# Fitting a nanobody to a KMT5A-like methyltransferase

How does a binder grip a patch of loops where aromatic rings and prolines lie among charged and polar side chains? It has to cover the oily surfaces while paying for any polar groups it pulls out of water. The target here is the N-lysine methyltransferase KMT5A-like protein of Dysidea avara.

Target sequence: MMNTRGAKRSVSASSRSVMNLKREGYKSQSTLPQASRRSGRKCRSMLEKEKLDQWKEKVRLQENLPGLKVVEFEEKGRGVVSSYFIPRGSYVCEYCGKLLTREKALLKEREYESDATVGCYMYYFAFRGEKYCVDATEEDGTLGRLINHSRTFANLKSQGIEVDETPHLIFYATRDIKPEEELLYDYGDRSTASLRVHPWLKS

Starting nanobody: QVQLQESGGGLVQAGGSLRLSCVASGRISSSTQMVWFRQAPGKERKFVAAIYSSITNYAESVKGRFTISRDNAKNTVHLQMNSLKPEDTAVYYCHSLNLLNGDQYWGKGTQVTVSS

This is the structural model for those sequences.
Amino acid sequence: MMNTRGAKRSVSASSRSVMNLKREGYKSQSTLPQASRRSGRKCRSMLEKEKLDQWKEKVRLQENLPGLKVVEFEEKGRGVVSSYFIPRGSYVCEYCGKLLTREKALLKEREYESDATVGCYMYYFAFRGEKYCVDATEEDGTLGRLINHSRTFANLKSQGIEVDETPHLIFYATRDIKPEEELLYDYGDRSTASLRVHPWLKS
Amino acid sequence: QVQLQESGGGLVQAGGSLRLSCVASGRISSSTQMVWFRQAPGKERKFVAAIYSSITNYAESVKGRFTISRDNAKNTVHLQMNSLKPEDTAVYYCHSLNLLNGDQYWGKGTQVTVSS
């Protein structure tokens, strides 16, 4: 048997030690309109809430989708693939790092620009009307920062969710993903500021 | 707590056919992917075929020869193996993965031996 317990293969064990740090500058505010309710929408709305609650628990446990693995590509370095088929809409993993307000992140990015050895791992996003960034510049053993770019072949999209009053950034599948297919997202989703620093992301 | 039991393995001549079955002891949810893997002696376990709802995926080496199907009423997954080749010789394992909660279960495996 591959699993000693027969339940879960845990790639995320190494990531649990880092990810629930208190986040500087976070404000929790809901901007979503109140949902209209009909019999069919009520059932669908309950299913969506159950899905979101499951995703929040995966974030709390730092639990990736089972079967994610790091692969070394000959000319582009590391990437992430899945051993399993991933249906569209599935939770995949979190983009882990230090949560900053947008203002603090812009200052930090200026520091990084002065050091040519530092890659770009700043993921800007908006959540409930506030602007944040996850700074994954420091390697922390998690997989989100290892996912490569493609505008044309992207199969993941990010989404902000709130877990224990803190915004988190997760990836979900935007289409079906075949076993051994590389996970890819469009780095332009991270912001216009990322495009100015890395003009190749426009291609 | 799901137990998976494979059956239908055996010895067959090249070009022949076998049908593997995997019976689950508990309900298989709609979020559960059922997968066949195989393992030849001294090699790592390799993906063969998967079914999730009505969506199927196959390893390139078996595409067009093998067909995975599911009978939800019987909690059973089948692997129809046609045009068998000696390189298909392996222990075949049934595997379930619930994509929402990560629960995984493995069967004990069933031996398939294809003689030339």

Numbering is sequential along each chain, with no antibody scheme. All structures and outcomes are computed predictions, and nothing is measured in a lab.

## Glutamine in place of Leu99

What happens when glutamine replaces Leu99, a CDR3 residue resting on the target's Pro87?

The candidate ranks far worse than the start and has no reliable predicted pose. A polar amide probably makes a poor cover for the proline ring.

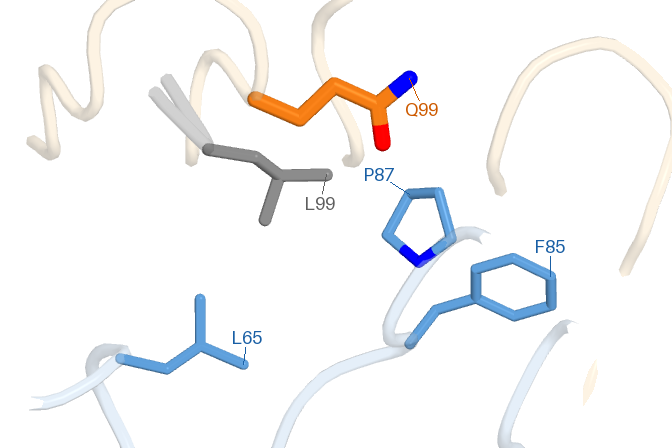
Glutamine (orange) in place of Leu99 (gray), with the target's Leu65, Phe85 and Pro87 in blue. Dashes in these pictures mark polar contacts in a single prediction; only those that persist from model to model count as bonds in the text.

## Glutamine in place of Ser53, phenylalanine in place of Gly102, valine in place of Gln104

Ser53 in CDR2 has no steady contact. In CDR3, Gly102 grazes the target's Glu63 and Pro66, while Gln104 touches its Ala7 and hydrogen-bonds to its Tyr84. What comes of changing all three?

This candidate ranks far better and becomes the best design so far, carrying all three mutations forward. In a shifted pose, Phe102 lies against the target's Lys58, Glu63, Asn64, Leu65, Pro66 and Tyr91. Val104 meets the same proline, and Gln53 finds no steady partner. Burying the new ring plausibly helps, though no mutation is isolated here.

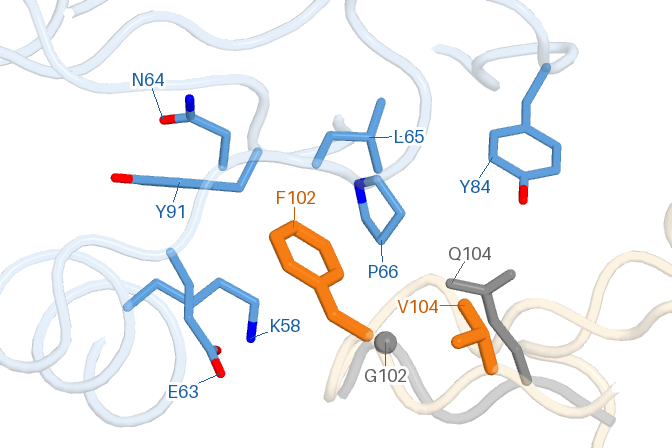
Phenylalanine in place of Gly102 and valine in place of Gln104, with the target's Lys58, Pro66, Tyr84 and Tyr91.

## Isoleucine in place of Val35, aspartate in place of Asn57, histidine in place of Leu100

Framework Val35 touches the target's Tyr84, CDR2's Asn57 meets its Phe85 and Pro179, and the backbone of CDR3's Leu100 hydrogen-bonds to its Lys58. How do their replacements fare?

Together they rank far worse. Ile35 and His100 keep the old contacts, and His100 adds a hydrogen bond to the target's Gln54. Asp57 trades Pro179 for a salt bridge with the target's Lys178. These contacts do not explain the drop.

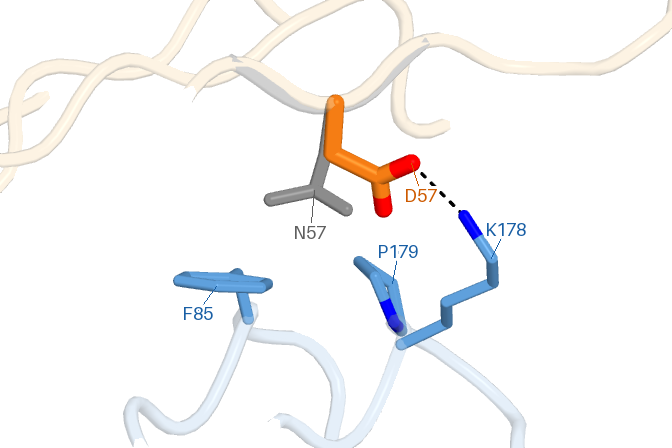
Aspartate in place of Asn57 near the target's Phe85, Lys178 and Pro179, with the old binder laid onto the new pose.

## Aspartate in place of Asn57, isoleucine in place of Leu100, tyrosine in place of Phe102

What if Asn57, on the target's Phe85 and Pro179, changes along with Leu100, at its Lys58, and Phe102, in the patch around its Pro66?

The result ranks worse. Asp57 again pairs with the target's Lys178 and Ile100 reaches its Gln54, but Tyr102 lacks the contact with its Tyr91. The binder's Val35 and Val104 also lose their contacts. Poorer packing may be responsible, though no single mutation can be blamed.

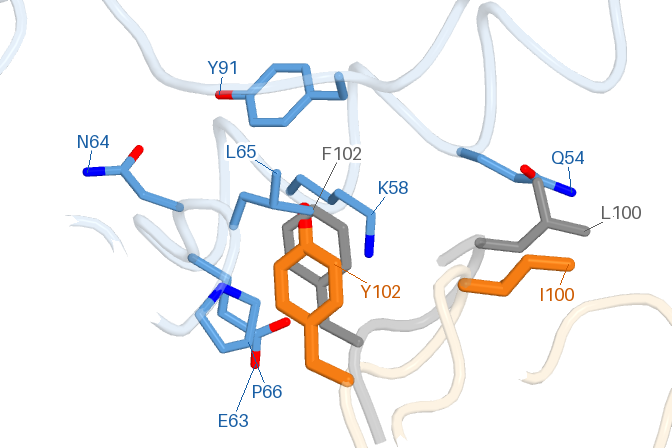
Tyrosine in place of Phe102 and isoleucine in place of Leu100, with the target's Gln54, Lys58, Pro66 and Tyr91.

## Valine in place of Asn101

Asn101 in CDR3 only brushes the target's Gln54, Lys58 and Glu63. What does valine do there?

The ranking stays about level, and asparagine is kept. Valine skims the same residues, suggesting that this position contributes little.

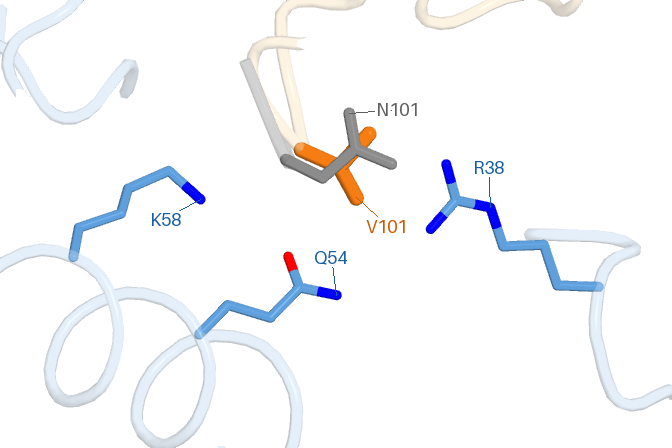
Valine in place of Asn101, with the target's Arg38, Gln54 and Lys58.

## Aspartate in place of Asn57

How does aspartate fare alone, where Asn57 touches the target's Phe85 and Pro179?

It ranks worse. Asp57 forms its salt bridge with the target's Lys178 but gives up both earlier contacts. The charge pair probably fails to repay the lost packing and the cost of shedding water.

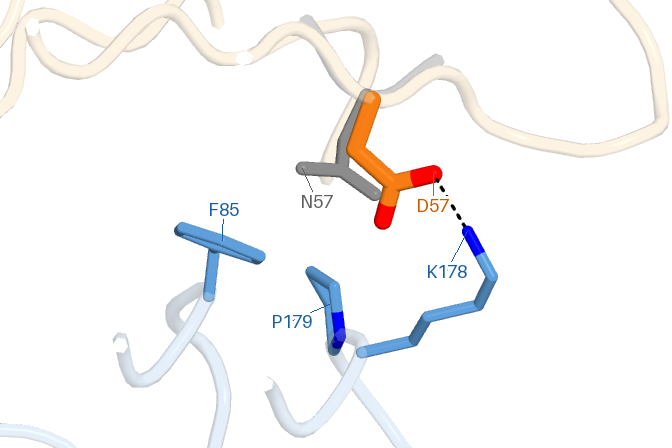
Aspartate in place of Asn57, with the target's Phe85, Lys178 and Pro179.

## Asparagine in place of Phe102

Phe102 spans the target's Lys58, Tyr91 and the loop from Glu63 to Pro66. What follows when asparagine takes its place?

The candidate ranks far worse, with no dependable pose. This single mutation supports the idea that the large nonpolar ring is an anchor.

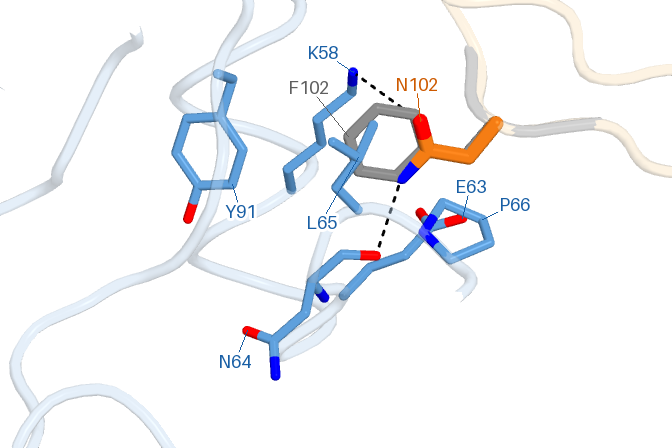
Asparagine in place of Phe102, with the target's Lys58, Glu63 to Pro66, and Tyr91.

## Glycine in place of Gln33

Gln33 in CDR1 leans on the target's Phe85 and hydrogen-bonds to its backbone. What is the effect of glycine?

Glycine ranks far worse, leaving the binder's placement uncertain. Removing the side chain likely costs both the packing and a bond that helps orient the nanobody.

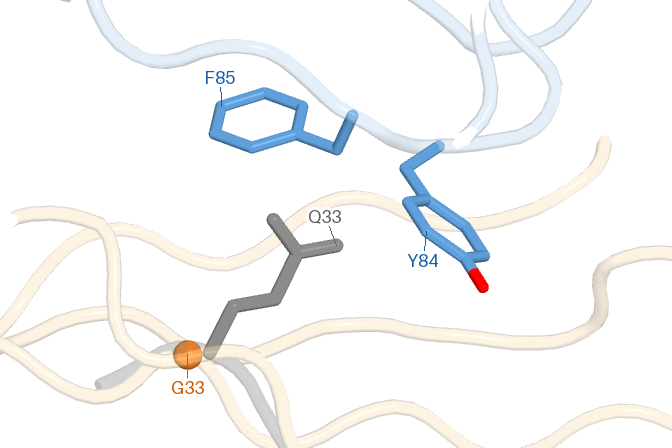
Glycine in place of Gln33, with the target's Tyr84 and Phe85.

## Isoleucine in place of Leu97

How does isoleucine compare with CDR3's Leu97, which sits against the target's Pro66 and Tyr84?

The two rank about the same, and leucine stays. Ile97 holds both contacts despite a shift in pose, presumably because it is equally large and similarly oily.

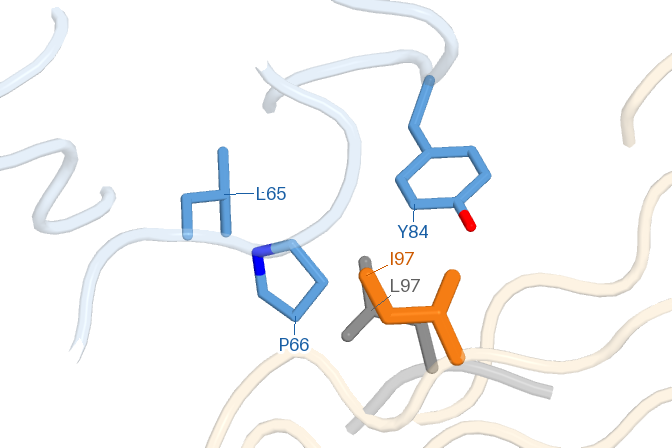
Isoleucine in place of Leu97, with the target's Leu65, Pro66 and Tyr84.

## Methionine in place of Leu99

What happens when methionine replaces Leu99 on the target's Pro87?

The candidate ranks better and becomes the best design so far. The pose shifts, with Met99 on the same proline, so contacts alone do not explain the gain. Methionine may settle more flexibly than leucine while remaining nonpolar, unlike glutamine.

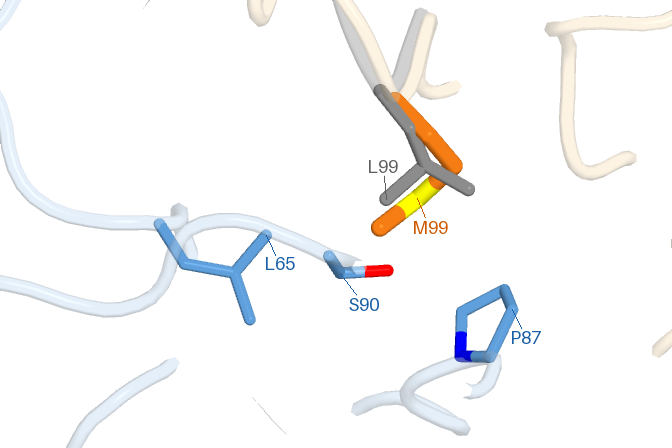
Methionine in place of Leu99 near the target's Leu65, Pro87 and Ser90, with the old binder laid onto the new pose.

## Phenylalanine in place of Leu97

With Met99 carried forward, what does phenylalanine do where Leu97 meets the target's Pro66 and Tyr84?

It ranks worse. Phe97 keeps both partners and adds the target's Leu65, but the pose shifts and the binder's Asn57 leaves the target's Phe85. The larger ring may push the interface out of alignment.

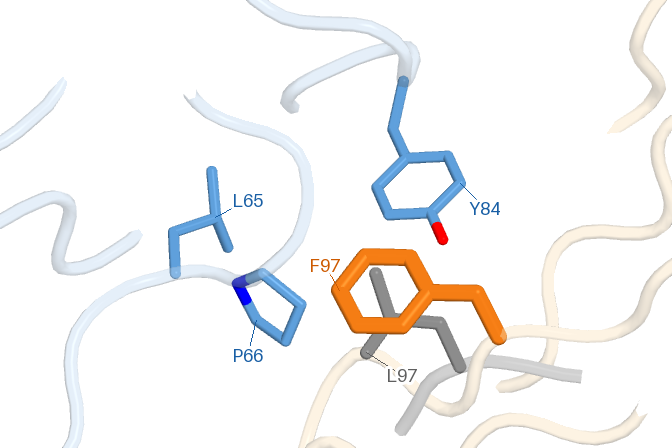
Phenylalanine in place of Leu97, with the target's Leu65, Pro66 and Tyr84.

## Aspartate in place of Tyr52

Tyr52 in CDR2 covers the target's Phe85 and Pro87. How does aspartate compare?

This mutation ranks far worse, and no trustworthy pose emerges. A short, charged side chain seems ill suited to covering two nonpolar rings.

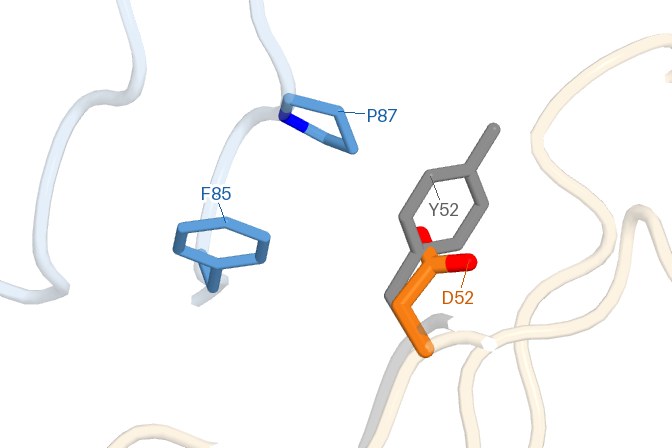
Aspartate in place of Tyr52, with the target's Phe85 and Pro87.

## Histidine in place of Ile55, aspartate in place of Phe102, tyrosine in place of Val104

CDR2's Ile55 touches the target's Phe85, Val104 touches its Pro66, and Phe102 covers the patch around that proline. What if all three change?

The candidate ranks far worse and cannot be placed reliably. Losing Phe102 is a likely cause, given the asparagine result, but the other mutations may contribute.

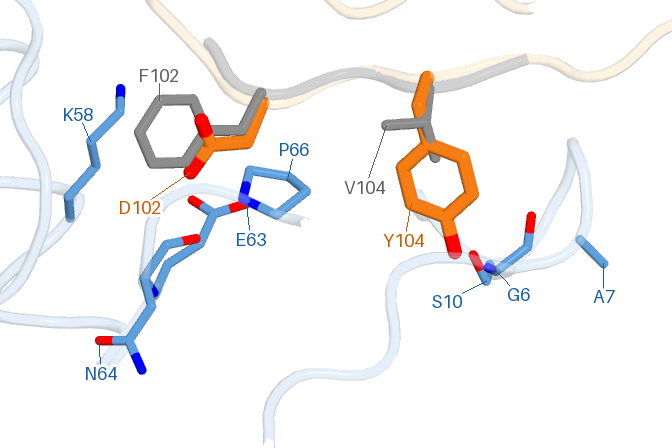
Aspartate in place of Phe102 and tyrosine in place of Val104, laid onto the earlier pose near the target's Ala7, Lys58, Glu63 and Pro66.

## Serine in place of Tyr52, valine in place of Leu97, tyrosine in place of Asp103

Tyr52 rests on the target's Phe85 and Pro87, and Leu97 on its Pro66 and Tyr84, while CDR3's Asp103 has no steady partner. How does this combination do?

It ranks far worse. In a shifted pose, Ser52 keeps only Phe85, Val97 keeps both partners, and Tyr103 touches the target's Ser28 and hydrogen-bonds to its backbone. Shrinking two packing residues may outweigh that addition, though the effects cannot be separated.

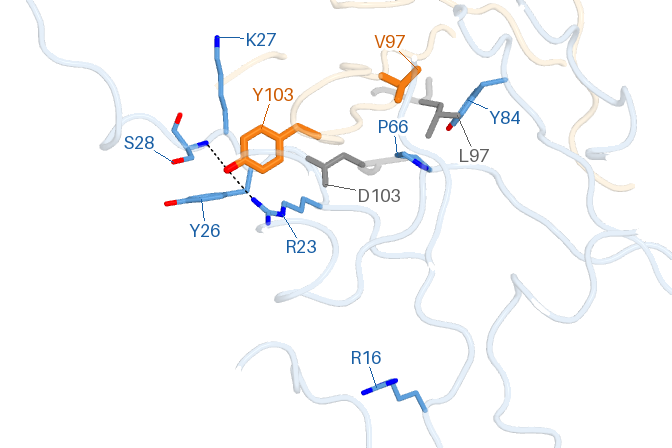
Tyrosine in place of Asp103 and valine in place of Leu97, with the target's Ser28, Pro66 and Tyr84.

## Valine in place of Asn57

What does valine do where Asn57 meets the target's Phe85 and Pro179?

Valine ranks better and is kept. The pose shifts, and Val57 touches only Phe85. A small nonpolar side chain probably suits that ring better than asparagine's amide or aspartate's charge.

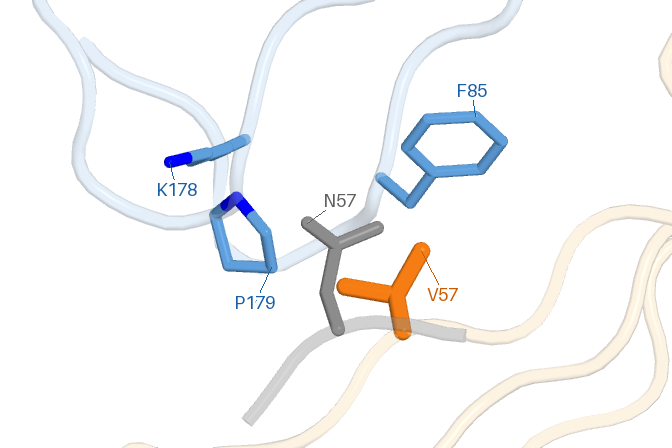
Valine in place of Asn57, with the target's Phe85, Lys178 and Pro179.

## What does this target want from a binder?

The best design overall ranks far better than the start and has a confidently predicted interface. Its new residues are Gln53, Val57, Met99, Phe102 and Val104.

Final sequence: QVQLQESGGGLVQAGGSLRLSCVASGRISSSTQMVWFRQAPGKERKFVAAIYQSITVYAESVKGRFTISRDNAKNTVHLQMNSLKPEDTAVYYCHSLNMLNFDVYWGKGTQVTVSS

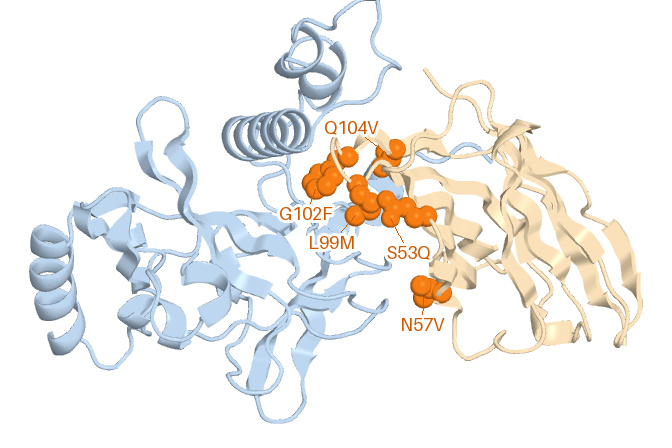
The final complex, with the target pale blue, the binder pale orange and the mutated side chains as orange spheres.

The predictions favor nonpolar cover over two neighboring patches. Around the target's Phe85 and Pro87, they favor a binder with an aromatic ring at 52, a small oily side chain at 57 and methionine at 99, with Gln33 supplying a hydrogen bond to the target's backbone. Around the target's Pro66 and Tyr84, they favor phenylalanine at binder position 102 and leucine or isoleucine at 97. The binder's Phe37, Phe47, Ile55, His95, Leu100 and Val104 complete the interface, though none is tested alone.

The predictions argue against short polar or charged side chains at 52 and 102, glutamine at 99, glycine at 33 and a bulky ring at 97. They also disfavor aspartate at 57, even though it gains a salt bridge.